User: The target is a DUF2508 family protein from Bacillales.

Target sequence: MLGFLFNERECKELDYVLRKELDEMLFDLNDKRIDIEIKTAIESRYKVIFRMYARLASPKEISRYARNKMYH

Starting nanobody, numbered sequentially like the target: EVQLVESGGGLVQPGGSLRLSCAASDYLTNIFWNGWYRQAPGKGREFVAAIVSDGRTSYADSVKGRFTISRDNSKNTVYLQMNSLRAEDTAVYYCAALTEENPLVMYWGQGTQVTVSS

The predicted pose of the binder on its target:
């Protein structure tokens, strides 16, 4: 495990980069032209990036990147 | 299978207090984020409060200073202490959760009614 310290400006840049990456991956996951094999890899990566984002984002903003799914 | 179960709702007078609870089932492990939302008749569902497993919290401006979210990890339960209740707080309150194993999926409870009335 590696730990790093980031200043306020660096944290803002990380927030931006991670949000852009999450948005891009969500767009790809909704693209019907992409093979299921590739979507599975994207989903695996999304989970990692989302967890990184969740360490920086306010608790209110974290839910923005969850997919809505109801269990019955 | 019910994954999240809210309790503690009810009828209360203005200025009163209620404590909502949201218990997660044993199958819902490694919860890292919990939230409370509410929905009044004729309105969309609105954010109330959230807590991350590291202790960070957020509140909607309308409830800051009156509501407190907390979590008991040993019981896999999140709470919403609601003080100084007003008529505008009347709504169905929903708890929500995100897990580390499947953070793409938000789990929701069935909702509990809170009514603030004379």
């Amino acid at each position: 495990m590696l730990g790093f310290l980031f200043n306020e400006r660096e944290c803002k840049e990380l927030d931006y980069v991670l949000r852009k990456e999450l948005d891009e991956m969500l767009f790809d996951l909704n693209d019907k032209r992409i093979d299921i094999e590739i979507k599975t890899a994207i989903e695996s990566r999304y989970k990692v990036i989302f967890r990184m984002y969740a360490r920086l984002a306010s608790p209110k903003e974290i839910s923005r990147y969850a997919r809505n799914k109801m269990y019955h | 299978e019910v994954q999240l179960v809210e309790s503690g709702g009810g009828l209360v007078q203005p200025g009163g207090s209620l404590r909502l609870s949201c218990a997660a089932s044993d199958y819902l492990t490694n919860i890292f984020w919990n939230g409370w939302y509410r929905q009044a008749p004729g309105k969309g569902r609105e954010f109330v409060a959230a807590i991350v497993s590291d202790g960070r919290t957020s509140y909607a401006d309308s409830v800051k200073g009156r509501f407190t979210i907390s979590r008991d990890n040993s019981k896999n339960t999140v709470y919403l202490q609601m003080n100084s209740l007003r008529a505008e707080d009347t709504a169905v309150y929903y708890c929500a959760a995100l897990t580390e194993e499947n953070p793409l999926v938000m789990y929701w409870g069935q909702g509990t009614q809170v009514t603030v009335s004379s």

Advisor: Every structure and every gain, loss or tie discussed here is a computational estimate, not a measurement.

User: What does W33F do in the binder's CDR1?

Advisor: It is predicted to boost binding. Trp33 hydrogen-bonds to the backbone of the target's Pro59 and touches Ile62 and Ser63. Phenylalanine gives up that bond but packs against all three, so a smaller ring may fit better. The pose also shifts: the binder's framework gains contact with the target's Arg67, while CDR3's Leu104 loses it. This candidate becomes the running best.

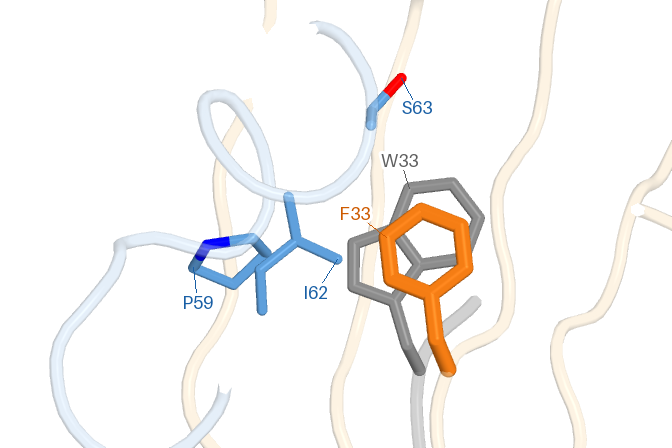
W33F beside the target's Pro59, Ile62 and Ser63, with the old side chain gray, the new one orange and target residues blue. Only one of the repeated predictions is pictured each time, with dashes for its possible hydrogen bonds; the description keeps to bonds found in a majority of the models.

User: What about F33W, R56K and V105E together?

Advisor: Predicted binding is weaker. Tryptophan recovers its bond to the target's Pro59, but CDR2's Lys56 lacks arginine's hydrogen bonds to the target backbone at Ala54 and Ala57. In CDR3, Val105 only grazes the target's Met70, and glutamate finds no lasting partner. The framework also lets go of the target's Arg67. No single edit can be blamed, and none is kept.

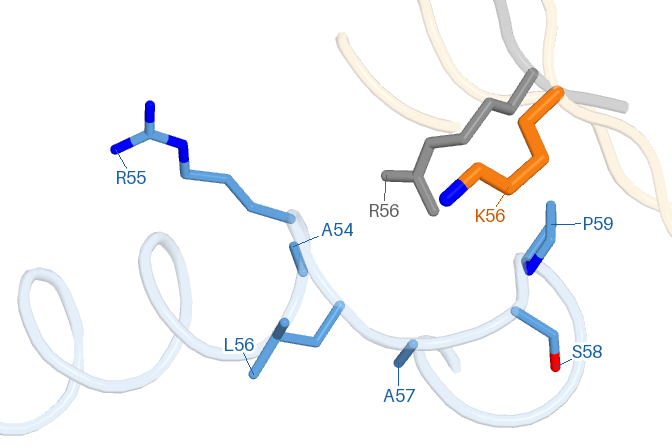
R56K next to the target's stretch from Ala54 to Pro59.

User: And R56K alone?

Advisor: It is expected to reduce affinity sharply. Lysine still rests on the target's Pro59, but the bonds to Ala54 and Ala57 disappear. Arginine's branched tip can reach several backbone carbonyls at once, which probably matters in this setting. Arg56 stays.

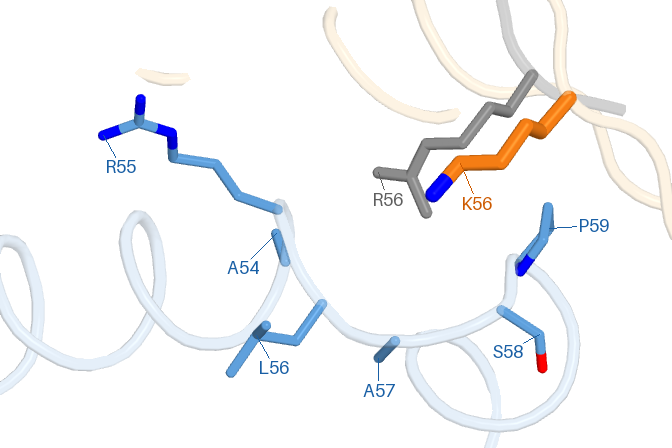
R56K with target residues Ala54 through Pro59.

User: How does V52T in CDR2 fare?

Advisor: It is predicted to diminish binding. Threonine is shaped like valine, and both touch the target's Pro59, so the local contact explains little. The cost may lie elsewhere, as the binder's Tyr37 and Arg45 lose the target's Arg67, and its Phe47 loses Ser63. The running best is unchanged.

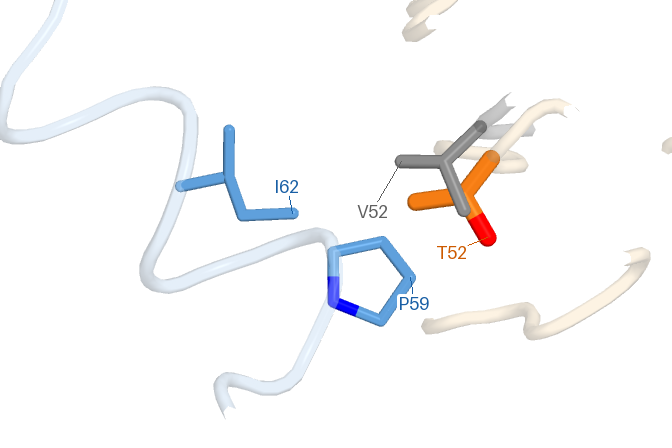
V52T near the target's Pro59 and Ile62.

User: Suppose R56K comes with P103V and V105P in CDR3?

Advisor: This combination is expected to enhance affinity. Lys56 again keeps only the target's Pro59. Where Pro103 touches the target's Tyr46, Lys47 and Phe50, valine covers Phe50 and Arg51. Pro105 goes well beyond valine's glancing contact, lying along the target's Asn68, Lys69 and Met70. Between them, the binder's Leu104 gains packing on the target's Lys47 and Phe50, and its backbone hydrogen-bonds to Lys47.

Since R56K alone is unfavorable, the CDR3 pair probably supplies the gain, perhaps because moving the proline reshapes the loop. Their separate roles are unresolved. All three edits enter the running best.

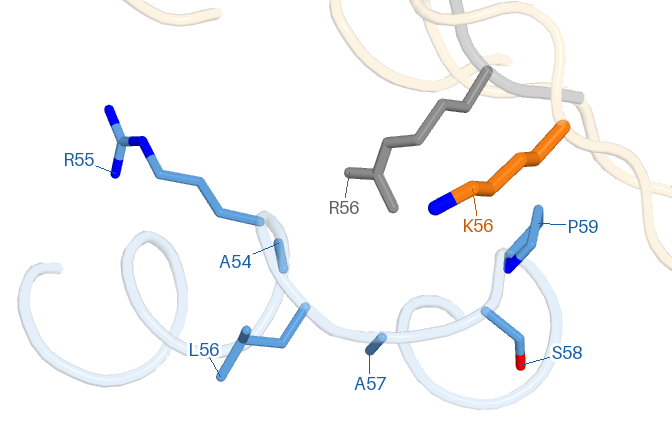
R56K alongside the target segment spanning Ala54 to Pro59.

User: What happens with F32L in CDR1?

Advisor: Predicted binding is much weaker. The binder's Phe32 lies against the target's Arg51, and with leucine no reliable binding arrangement emerges. A flat aromatic face may suit arginine better than a branched chain does. Phe32 is retained.

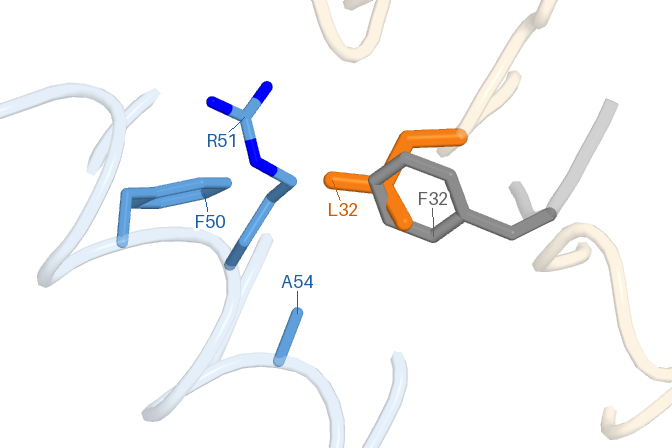
F32L near the target's Phe50, Arg51 and Ala54.

User: And F33T, next door?

Advisor: That is predicted to diminish binding greatly, and the complex cannot be modelled with confidence. Threonine is probably too small and polar to replace a ring spanning the target's Pro59, Ile62 and Ser63. The binder keeps Phe33.

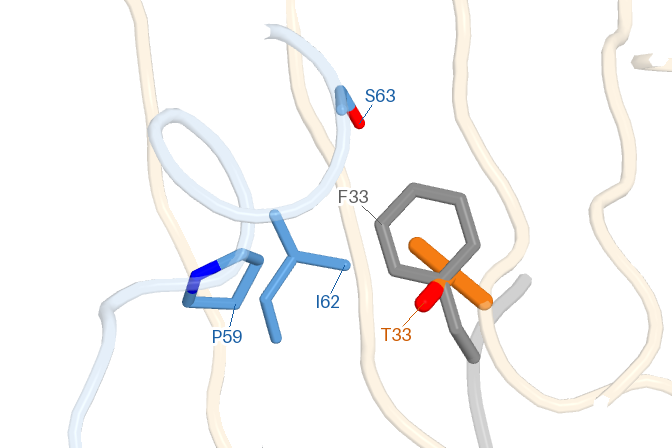
F33T facing the target's Pro59, Ile62 and Ser63.

User: What does M106S do in CDR3?

Advisor: Expected affinity falls steeply. Met106 touches the target's Ala66 and pairs backbone to backbone with Arg67. Serine still contacts both and bonds to Arg67's backbone, but the main-chain pairing is gone. The binder's Val103 also leaves the target's Arg51, and Leu104 loses its bond to Lys47, suggesting that methionine helps position the loop. Met106 stays.

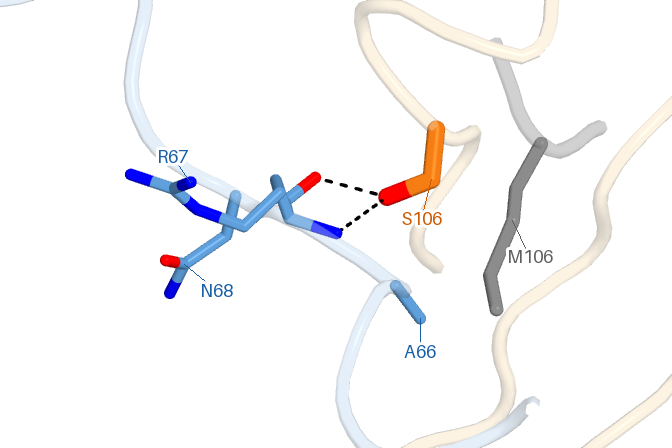
M106S by the target's Ala66, Arg67 and Asn68.

User: What about V52T on the current running best?

Advisor: Here it is predicted to boost binding, and it is carried forward. Either side chain touches the target's Pro59, and the contacts offer no explanation for the gain. The same edit is unfavorable before the changes at binder positions 56, 103 and 105, so its value evidently depends on context.

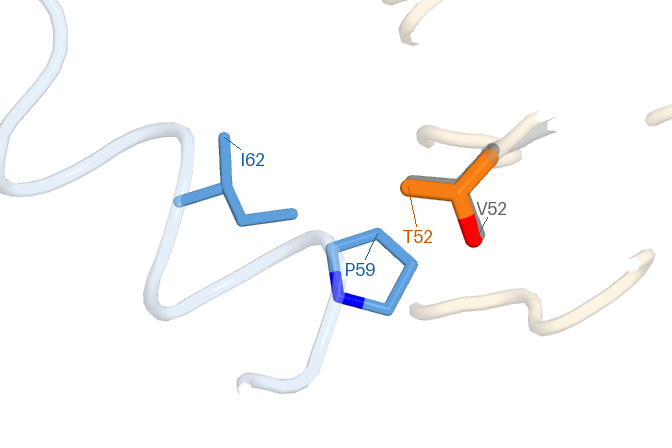
V52T with the target's Pro59 and Ile62.

User: How does L104P turn out?

Advisor: Predicted binding is far weaker. The binder's Leu104 bridges the target's helical Tyr46, Lys47 and Phe50 and its loop residues Ala66, Arg67 and Met70. Proline keeps most of these but loses Met70 and the hydrogen bond to Lys47. Its short, rigid ring probably limits both reach and backbone geometry. Leucine remains.

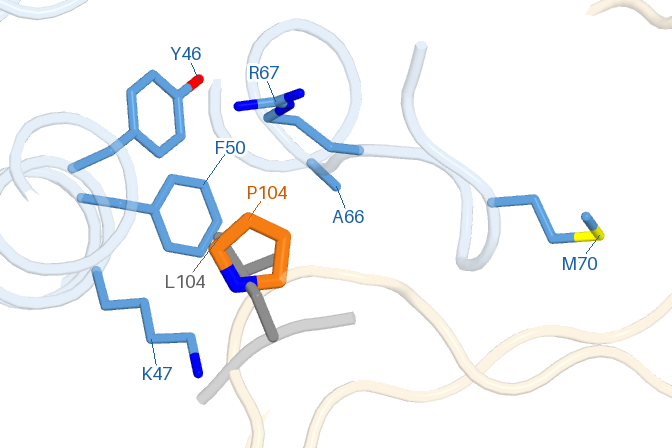
L104P among the target's Tyr46, Lys47, Phe50, Ala66, Arg67 and Met70.

User: What if F33W, P105R and M106E are combined?

Advisor: They are expected to reduce affinity markedly. Trp33 adds its bond to the target's Pro59, but Arg105 abandons proline's contacts from Asn68 to Met70 and settles on nothing. Glu106 touches the target's Ala66 without methionine's backbone pairing to Arg67. Loosening this part of CDR3 is a plausible cause, though the edits are not separated. All are dropped.

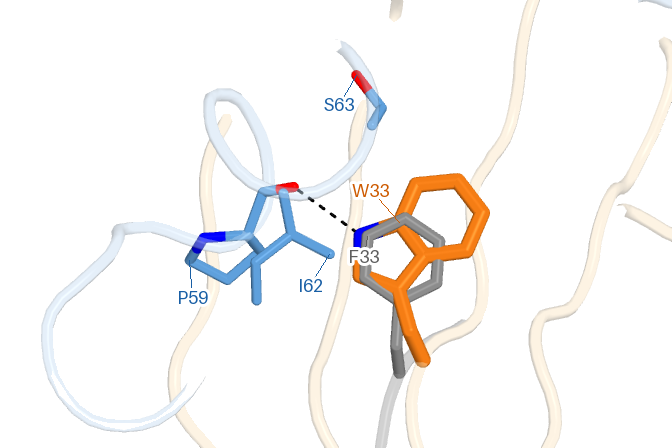
F33W against the target's Pro59, Ile62 and Ser63.

User: And F33W with T52V and V103P?

Advisor: These reversions are predicted to diminish binding substantially. Trp33 regains its bond to the target's Pro59, which Val52 touches just as threonine does. Pro103 keeps the target's Phe50 but trades Arg51 for Lys47. The target's Arg51 also loses the binder's Phe32 and its salt bridge with Glu100, which may account for part of the decline. The running best stands.

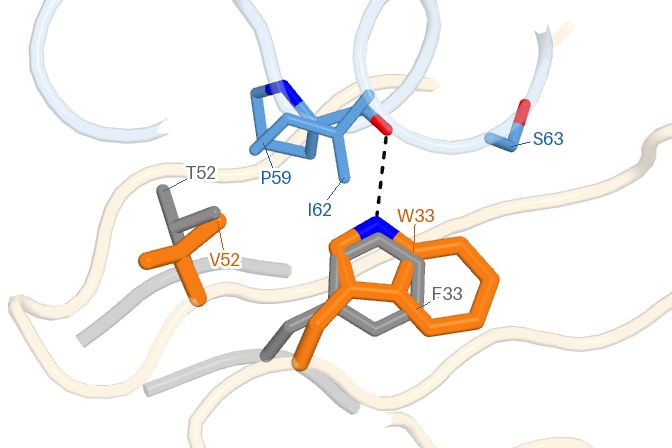
F33W and T52V around the target's Pro59, Ile62 and Ser63.

User: What comes of V103W, L104D and P105V?

Advisor: Predicted binding is much weaker. Trp103 extends valine's footprint to the target's Lys47 and Ala54. Asp104, however, loses leucine's packing on the target's Phe50, Ala66 and Met70, despite pairing with Arg67's backbone, and Val105 retains only Lys69. A charge in leucine's largely nonpolar seat may be costly, but its share is unknown. None of these is adopted.

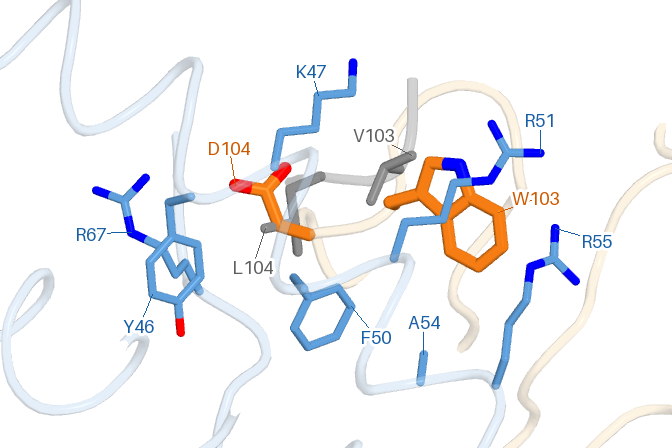
L104D and V103W near the target's Tyr46, Lys47, Phe50, Arg51 and Arg67.

User: How about L104W by itself?

Advisor: It is expected to reduce affinity. Tryptophan keeps the target's Tyr46, Lys47, Arg67 and Met70, but loses Phe50, Ala66 and the bond to Lys47. The large ring seems to preserve some hydrophobic contact while fitting less closely. Leu104 stays.

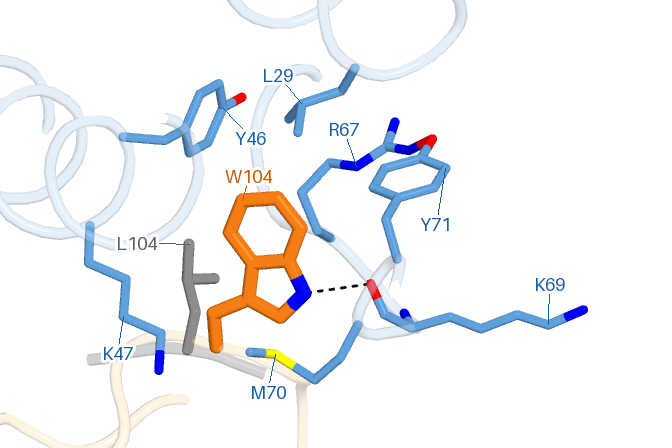
L104W amid target residues including Tyr46, Lys47, Arg67 and Met70.

User: What does V103R do?

Advisor: Predicted binding drops heavily, with no dependable pose. The binder's Val103 sits on the target's Phe50 and Arg51, close to Lys47, so another positive charge may be repelled. Valine is kept.

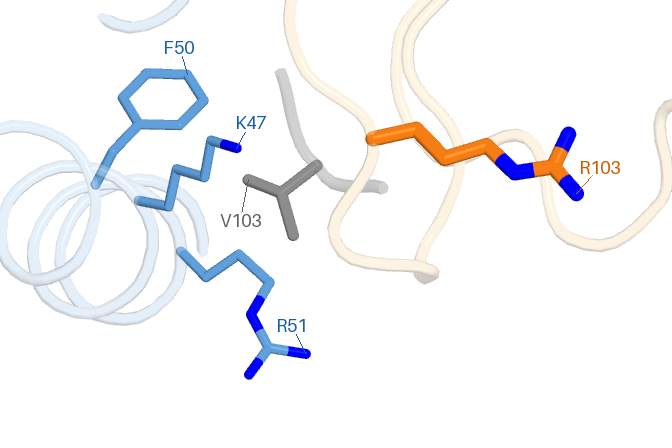
V103R near the target's Lys47, Phe50 and Arg51.

User: And A50L in CDR2?

Advisor: It is predicted to diminish binding severely, leaving the binder's placement uncertain. Its Ala50 lies against the target's Pro59, where there is probably little room for more than a methyl group. Alanine remains.

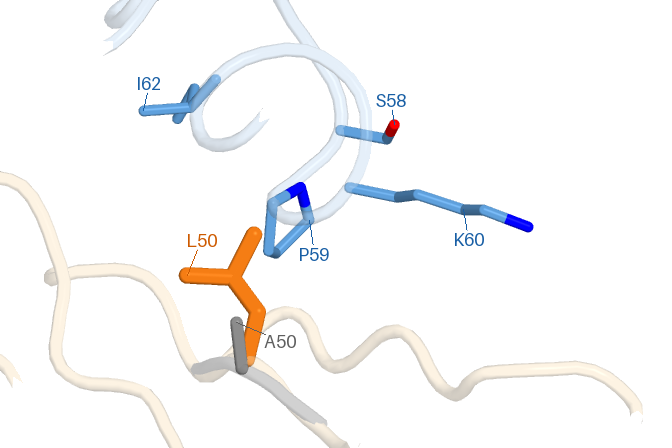
A50L, laid onto the earlier design's pose, near the target's Ser58, Pro59, Lys60 and Ile62.

User: What about F33Y, S58K and V103S together?

Advisor: Expected affinity is far lower, and no trustworthy pose is found. Tyrosine adds a hydroxyl to the ring that covers the target's Pro59, Ile62 and Ser63. Lysine replaces a CDR2 serine that packs on the target's Pro59 and Lys60 and bonds to Lys60's backbone, potentially bringing like charges together. Ser103 offers less nonpolar surface to the target's Phe50. Any of these could contribute, and none is kept.

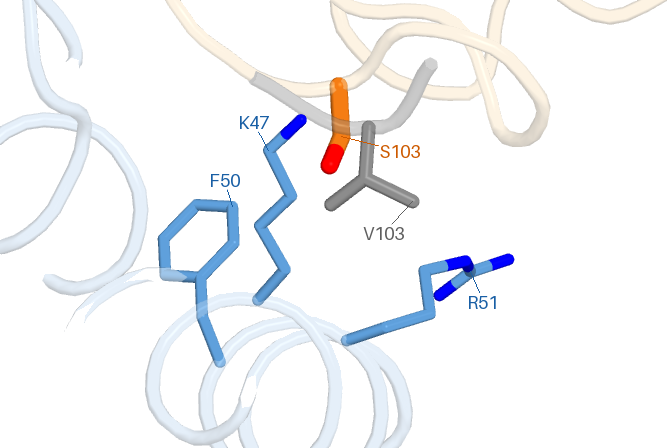
V103S, overlaid on the earlier design's pose, by the target's Lys47, Phe50 and Arg51.

User: How does L98M in CDR3 fare?

Advisor: Predicted binding is considerably weaker. Methionine keeps leucine's contact with the target's Phe50 and also reaches Ile62. However, the binder's Val103 loses the target's Arg51, and Leu104 loses its bond to Lys47. The longer chain may disturb the loop, outweighing the added contact. Leu98 stays.

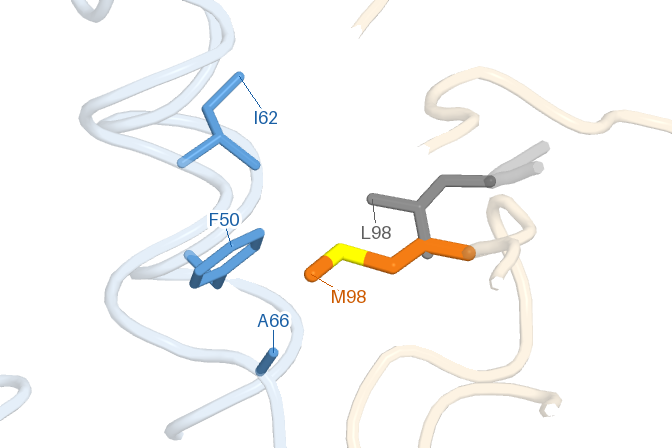
L98M beside the target's Phe50, Ile62 and Ala66.

User: Which design is best overall?

Advisor: The one carrying W33F, V52T, R56K, P103V and V105P. Its predicted binding is far stronger than the starting nanobody's, and its interface is modelled with confidence.

Final sequence: EVQLVESGGGLVQPGGSLRLSCAASDYLTNIFFNGWYRQAPGKGREFVAAITSDGKTSYADSVKGRFTISRDNSKNTVYLQMNSLRAEDTAVYYCAALTEENVLPMYWGQGTQVTVSS

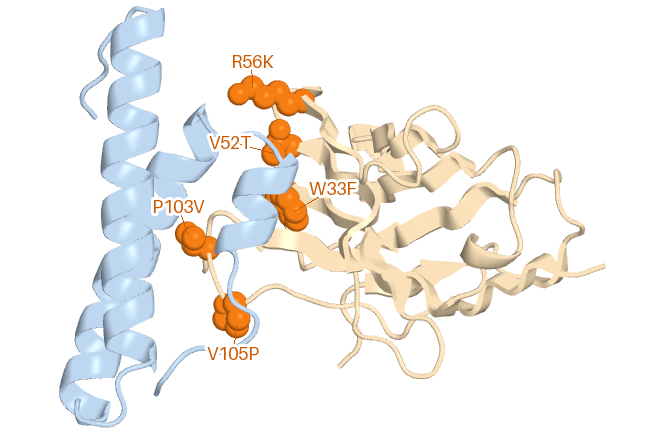
The final complex, with the target pale blue, the binder pale orange and side chains that differ from the start as orange spheres.

User: What does this target want from a binder?

Advisor: Around the target's Pro59 to Ser63, the predictions favor close-fitting binder side chains: phenylalanine at 33 and a small alanine at 50, with Ser58 bonding to the target's Lys60. Thr52 is favored only in the later setting. Lys56 comes along with the CDR3 edits and shows no benefit of its own.

Against the target's helix from Tyr46 to Arg51, they favor an aromatic at binder position 32 and medium-sized aliphatic residues at 98, 103 and 104, while Glu100 supplies a salt bridge to the target's Arg51. The binder's Leu104 also reaches the target's loop from Ala66 to Met70, where the favored design has Pro105 packing and Met106 pairing through its backbone.

The predictions argue against extra bulk at binder position 50, losing the rings at 32 or 33, methionine at 98, arginine at 103, proline or tryptophan at 104, and serine at 106. Charged residues from 104 to 106 also fare poorly, though they appear only in combinations. An added contact tends not to help when CDR3 loses its hold elsewhere.